# Refining a minibinder against a ribosomal-protein-alanine N-acetyltransferase

A tryptophan on a surface loop is the landmark of this binding site, which also spans several strands bearing charged and nonpolar side chains. The target is ribosomal-protein-alanine N-acetyltransferase from Alphaproteobacteria, possibly a single domain of it, and the binder is an 82-residue minibinder.

Target sequence: MSFWWFWTQPPVVEEALDEDLPKIADIHSASFKHSWNTQELARMKAQDGTIFLVARRASPYGTRAPLGFLVLRMAADEAEVITVAVSPRQRGRGIGKKLMEAGLRRLYRERCKHLFLEVDAANETAVLLYRSLGFKEVGQRKGYYSASGGDGTALVMRIDLR

Starting binder: ELEVEVEAVRIDITLDETEESALERVREWLRENGYDPERARIKLADLGRSPYTGGPRWMVPVRVDGKRILFLIRAIPEEDLQ

All structures and binding changes here are computed, not measured, and reflect how a model rates each variant's interface. Each round makes one or more replacements in the parent, the best binder so far.

## Round 1: R10L

R10, on the binder's first strand, forms a salt bridge with target E118. With leucine in its place, predicted affinity increases greatly, and this variant becomes the parent.

L10 packs against target G139, R141 and V156, while binder I11 and L72 gain backbone hydrogen bonds to R141. A compact nonpolar side chain probably fits this patch better and lets the neighbouring backbone settle, outweighing the lost charge pair.

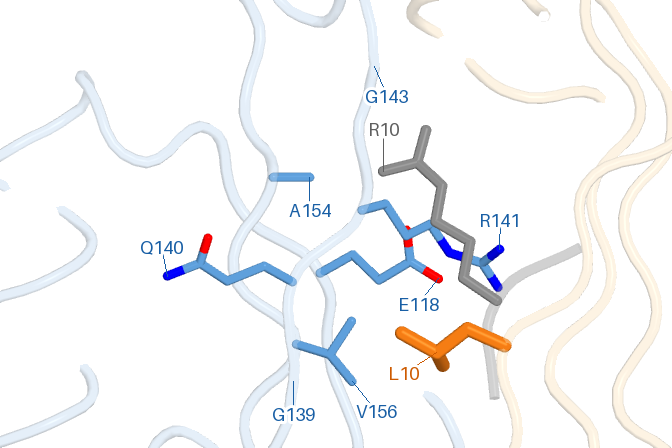
R10L near target E118, G139, R141 and V156, with the old side chain gray, the new one orange and target residues blue. Here and below, any dashes link polar atoms that lie close in one sampled model; the text goes by what most predictions agree on, which may be fewer bonds.

## Round 2: V6P

Binder V6 lies in a loop, touching target E78, H114 and F116 and making a backbone hydrogen bond to R158. Proline is predicted to be neutral, so the parent stays.

P6 keeps the H114 contact and the hydrogen bond but leaves E78 and F116. Binder E5 now rests against target R158, which may compensate, although it also approaches the like-charged D160.

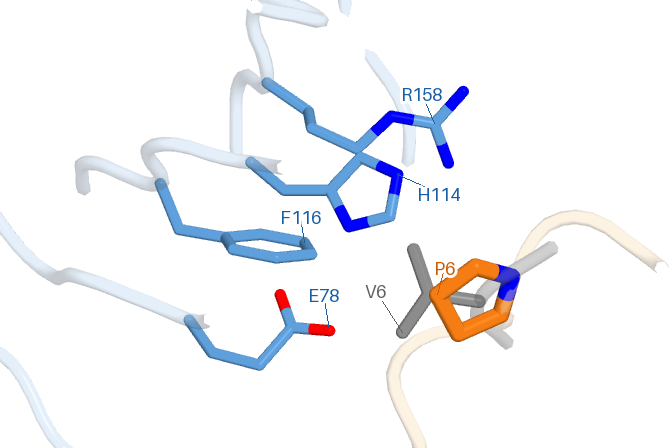
V6P with target E78, H114, F116 and R158.

## Round 3: Y52Q

The ring of binder Y52, in another loop, lies against target F32 and Y145. The glutamine variant is predicted to bind about as well as the parent and is not adopted.

Q52 gives up F32, still touches Y145 and adds a backbone hydrogen bond to target H34. An aromatic ring seems dispensable here.

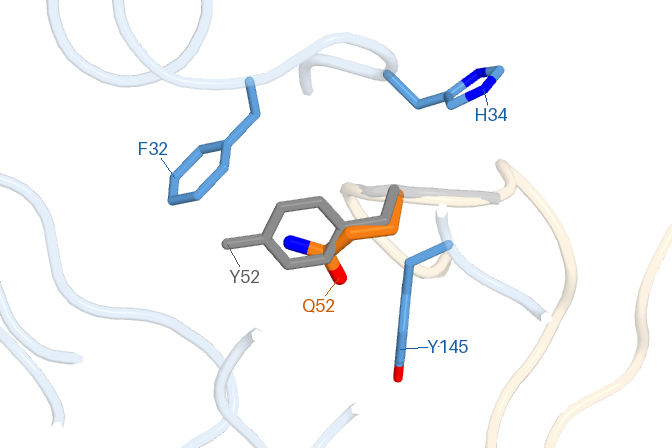
Y52Q with target F32, H34 and Y145.

## Round 4: V6P/L10H/M59F

Proline at binder position 6 is now combined with replacements of L10, which covers target G139, R141 and V156, and of third-strand M59, which contacts target R73, M74, A75, E78 and A79. Predicted affinity decreases sharply.

P6 has no lasting contact, H10 loses G139, and F59 shifts onto target E78, A79 and E80. Since V6P alone is neutral, suspicion falls on the two rigid rings, but neither is tested separately.

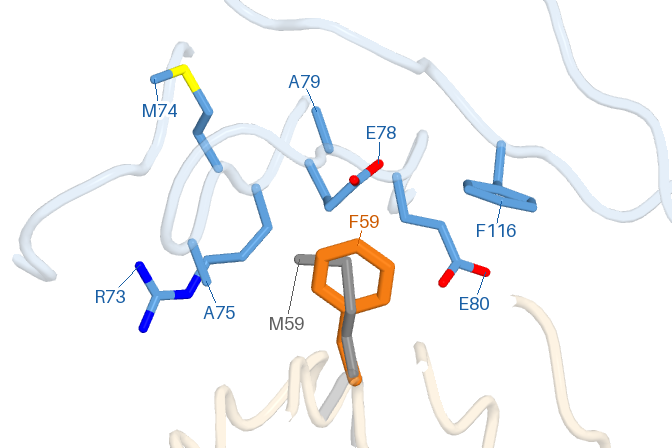
M59F with target R73, M74, A75, E78, A79 and E80.

## Round 5: G48I

G48, on the binder's second strand, only grazes target M44. Isoleucine here is predicted to be strongly deleterious.

I48 reaches target R73 and I82, but its neighbour L47 loses R73 and E80, and binder L10 loses G139. The added bulk appears to displace existing packing, and new contacts from binder P51, R57 and M59 do not make up for it.

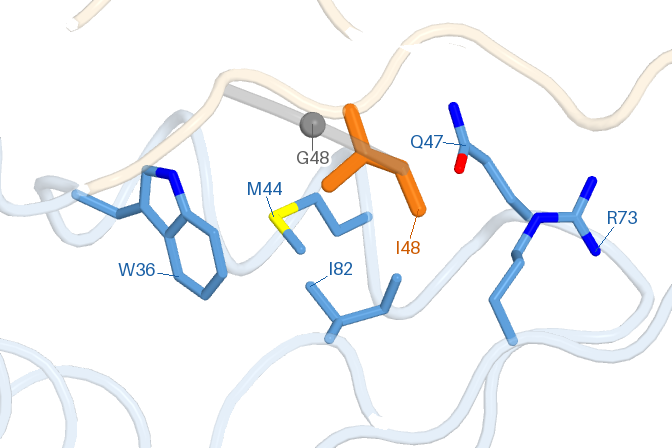
G48I with target W36, M44, R73 and I82.

## Round 6: G54M

Binder G54, on the third strand, makes only glancing contact with target H34. Replacing it with methionine leaves predicted affinity essentially unchanged, and the parent is retained.

M54 lies against H34, while binder M59 loses target R73. There is apparently room for a side chain, with no net benefit from this one.

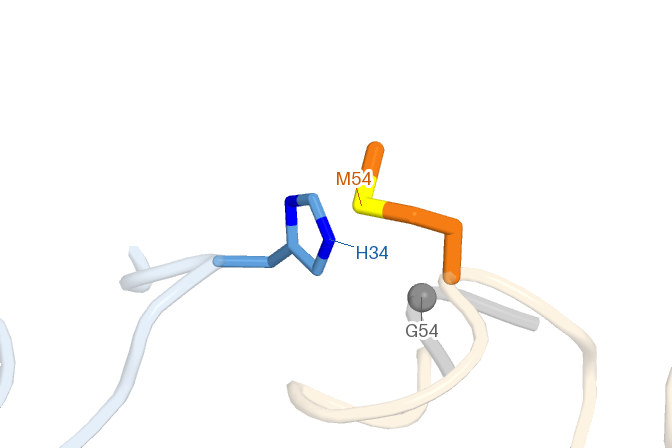
G54M beside target H34.

## Round 7: R57T

On the same strand, binder R57 donates a hydrogen bond to the backbone of target I82. The threonine variant is predicted to bind worse.

T57 makes no consistent contact with the target. It is probably too short to bridge a gap that arginine spans.

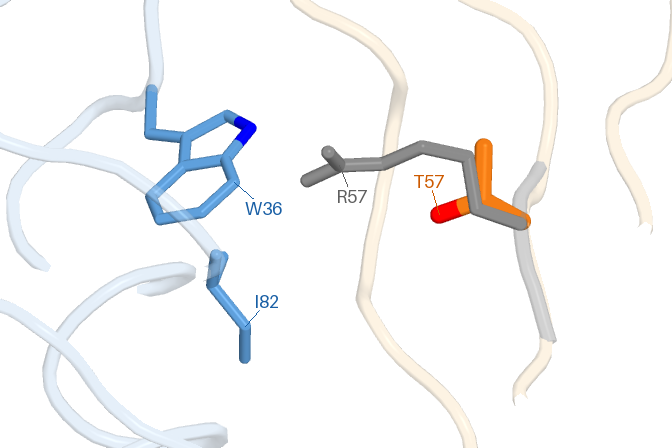
R57T with target W36 and I82.

## Round 8: G54Q

Binder G54, at the fringe of target H34, is now replaced with glutamine. Predicted affinity decreases.

Q54 both touches H34 and hydrogen-bonds to it, so the contacts do not explain the loss. Given that methionine is tolerated, size alone is an unlikely cause; the cost of stripping water from a polar amide is one possibility.

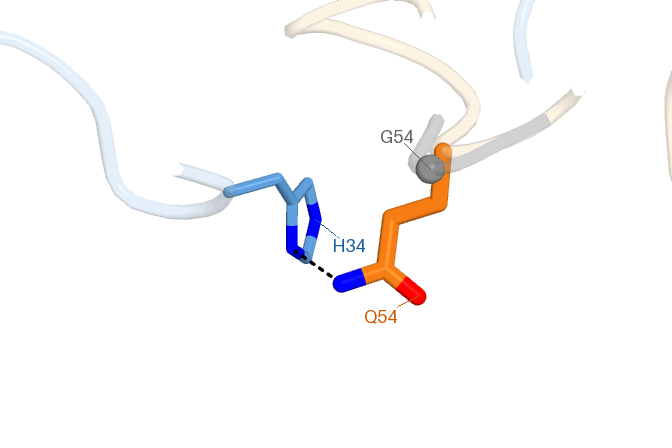
G54Q beside target H34.

## Round 9: A45L

A45, on the binder's second strand, sits against target R73. Enlarging it to leucine is predicted to be deleterious.

L45 touches both R73 and A75 of the target, but binder M59 loses both and P61 loses A75. The leucine seems to take space its neighbours were already using.

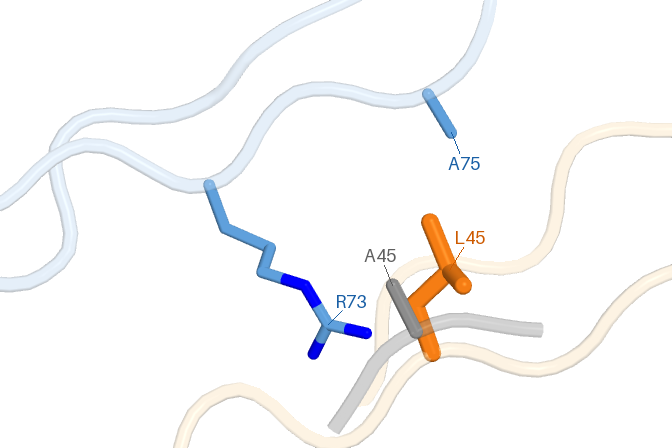
A45L with target R73 and A75.

## Round 10: R68F

Binder R68, on the fourth strand, forms a salt bridge with target D77 and lies against the like-charged K113. With phenylalanine, the design is predicted to bind worse.

F68 rests on target A76 and E78, and binder M59 loses target R73. On this acidic stretch, the salt bridge is probably worth more than nonpolar packing and relief from K113.

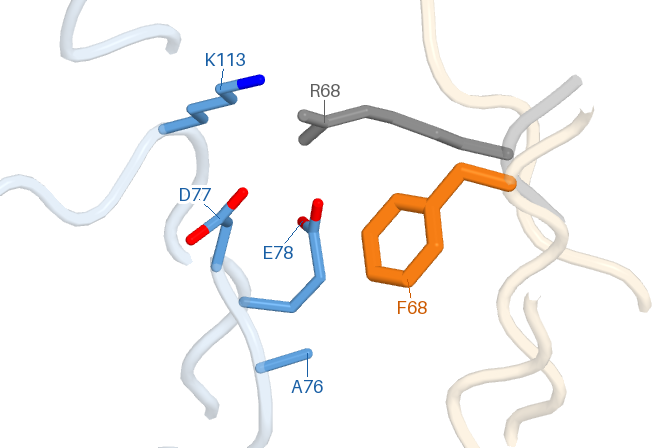
R68F with target A76, D77, E78 and K113.

## Round 11: L47R/R49M/R57K

Binder L47 packs against target R73, E80 and I82. Its strand-mate R49 hydrogen-bonds with the backbone at target S35 and through its own backbone with W36, and pairs with E40. R57 reaches the target's I82 backbone. Replacing all three lowers predicted affinity steeply.

The model cannot place this binder reliably, so its contacts are unknown. Methionine cannot pair with E40, and arginine at 47 might repel R73, but no single replacement can be blamed.

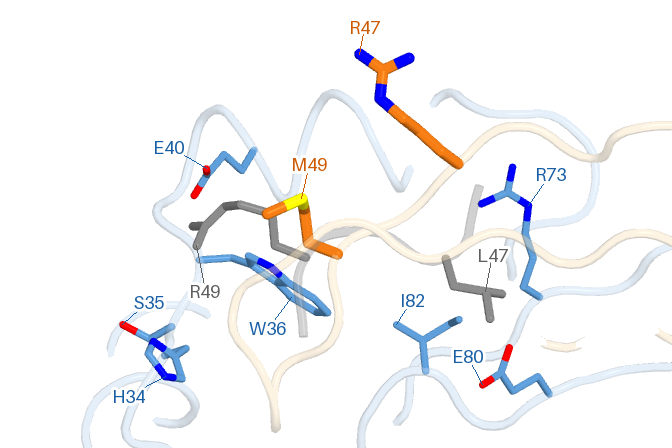
R49M and L47R with target S35, W36, E40, R73, E80 and I82.

## Round 12: L2Q/G48E/Q82Y

Binder L2 and Q82, near the chain ends, have no stable target contacts, and G48 brushes target M44. The combination is predicted to be highly deleterious.

No dependable binding arrangement emerges. G48E is a plausible cause, given the result with isoleucine there, but the terminal replacements are not ruled out.

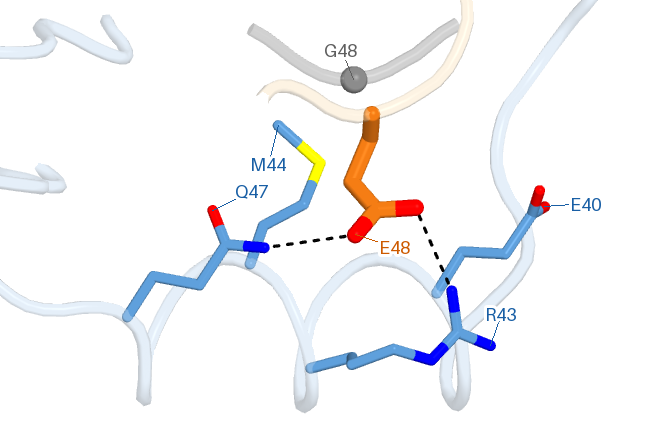
G48E with target E40, R43, M44 and Q47.

## Round 13: R49K

Binder R49 links to the target's S35–W36 loop and to E40 on a helix. Lysine is predicted to be neutral, and the parent keeps its arginine.

K49 preserves the hydrogen bonds and the salt bridge, and also packs against W36. Either long, positively charged side chain seems able to do this job.

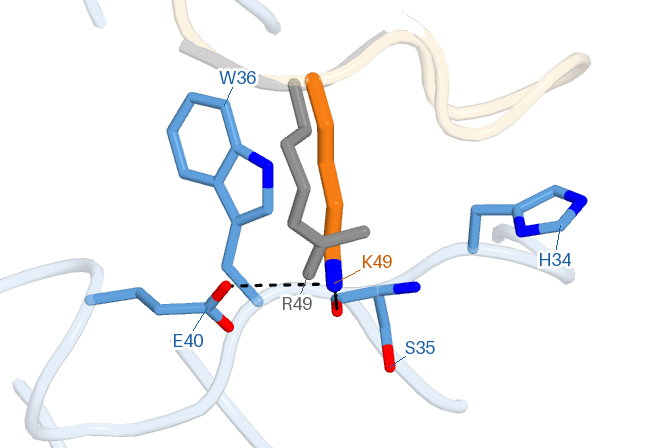
R49K with target H34, S35, W36 and E40.

## Round 14: L47W

Binder L47, nestled against target R73, E80 and I82, is replaced with tryptophan. Predicted affinity decreases drastically.

The model finds no convincing placement for the binder. The indole ring is probably too large for the space leucine fills.

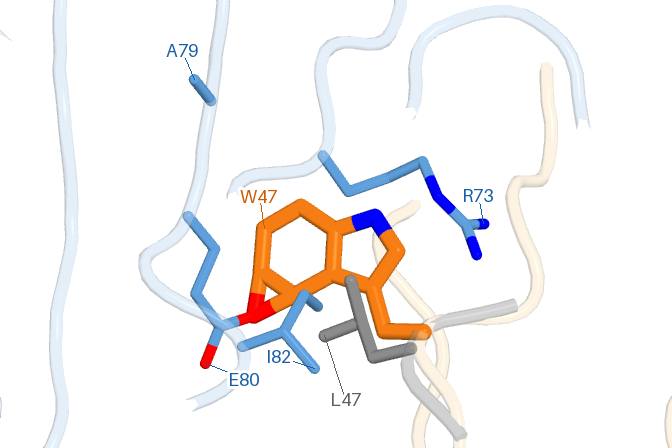
L47W with target R73, A79, E80 and I82.

## Round 15: L10T/Y52F/R57F

Binder L10 contacts target G139, R141 and V156, Y52 contacts target F32 and Y145, and R57 bonds to the target's I82 backbone. The triple variant is predicted to bind far worse.

Its position on the target is too uncertain to read contacts from. Threonine offers less nonpolar surface than leucine, and phenylalanine cannot supply R57's hydrogen bond, but their shares of the loss are unknown.

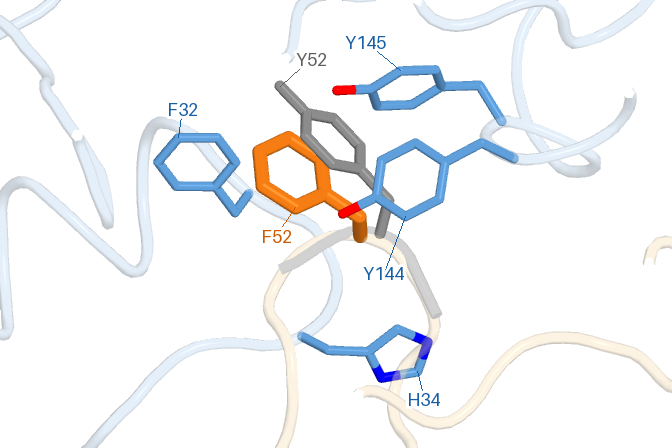
Y52F with target F32, H34, Y144 and Y145.

## Round 16: P51Q/L70V/R74I

Binder P51 touches target F32 and pairs backbone to backbone with H34. On the fourth strand, L70 packs against target E78 and F116, and R74 lies against the like-charged target R141. Predicted affinity increases, and all three replacements pass into the new parent.

Q51 keeps proline's contacts and adds hydrogen bonds to target H28 and T83. V70 touches the same residues as leucine, and I74 packs against target R141 and Y145. Elsewhere, binder D12 gains a hydrogen bond to target Y144, and R57 a salt bridge with target E80. Added polar bonds and reduced repulsion could both help, though no replacement is isolated.

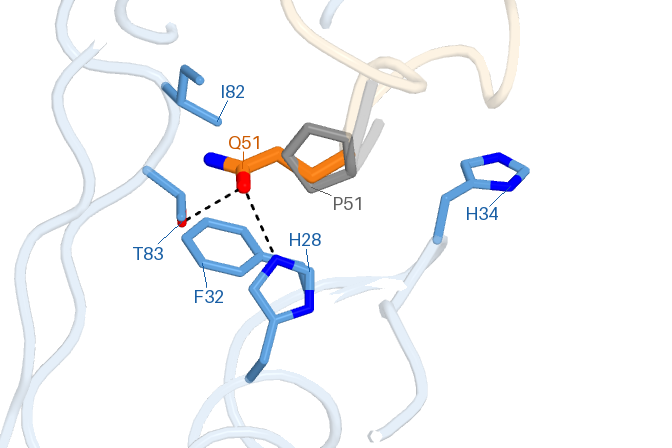
P51Q with target H28, F32, H34 and T83.

## Round 17: L10M/D12A/R49F

In this parent, binder L10 covers target G139, Q140, R141 and V156. D12 pairs with target R141 and hydrogen-bonds to Y144, while R49 holds target S35, W36 and E40. The variant is predicted to bind much worse.

M10 retains only R141 and V156, A12 scarcely reaches R141, and F49 lies on target H34, S35 and W36 without arginine's polar bonds. Binder I11 and L72 also lose their backbone hydrogen bonds to R141. Dismantling polar links on both sides of the site probably explains the drop, though the replacements cannot be separated.

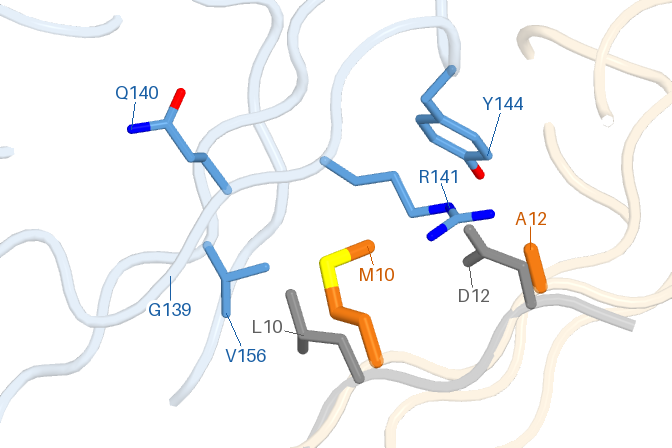
L10M and D12A with target G139, Q140, R141, Y144 and V156.

## The resulting design

The best design is the round 16 variant, R10L/P51Q/L70V/R74I. It is predicted to bind far better than the starting binder, and its interface is modelled with confidence.

Final binder: ELEVEVEAVLIDITLDETEESALERVREWLRENGYDPERARIKLADLGRSQYTGGPRWMVPVRVDGKRIVFLIIAIPEEDLQ

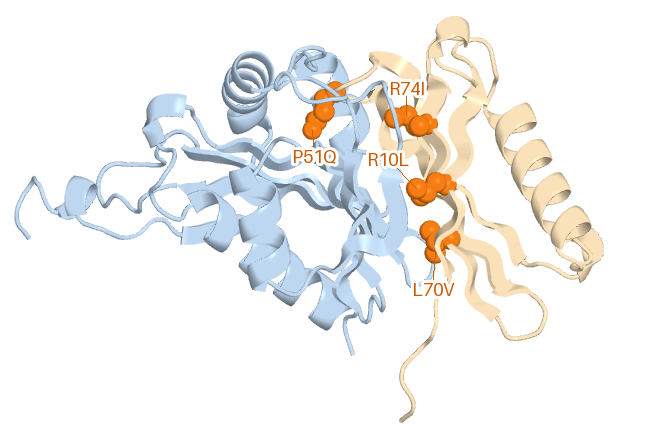
The final complex, with the target pale blue, the binder pale orange and side chains that differ from the start as orange spheres.

## What this target wants

Around target R141 and V156, the predictions favor leucine at binder position 10, the clearest single gain, with backbone hydrogen bonds to R141 from positions 11 and 72. The best design also places an acidic D12 and a nonpolar I74 beside R141, and Q51 against target H28 and T83, although none of these is tested alone.

Elsewhere, the predictions favor long, positively charged binder side chains: arginine or lysine at 49 for target E40 and the W36 loop, arginine at 57 near target E80 and I82, and arginine at 68 for target D77. Around target R73, they favor a close fit from binder A45, L47 and G48, with M59 on the adjoining target strand.

Binder positions 6, 52 and 54 tolerate some change without predicted gain. The changes to avoid are extra bulk at 45, 47 or 48, glutamine at 54, and giving up the polar links of the arginines at 49, 57 and 68. A new contact is a poor guide to predicted affinity when it displaces those of its neighbours.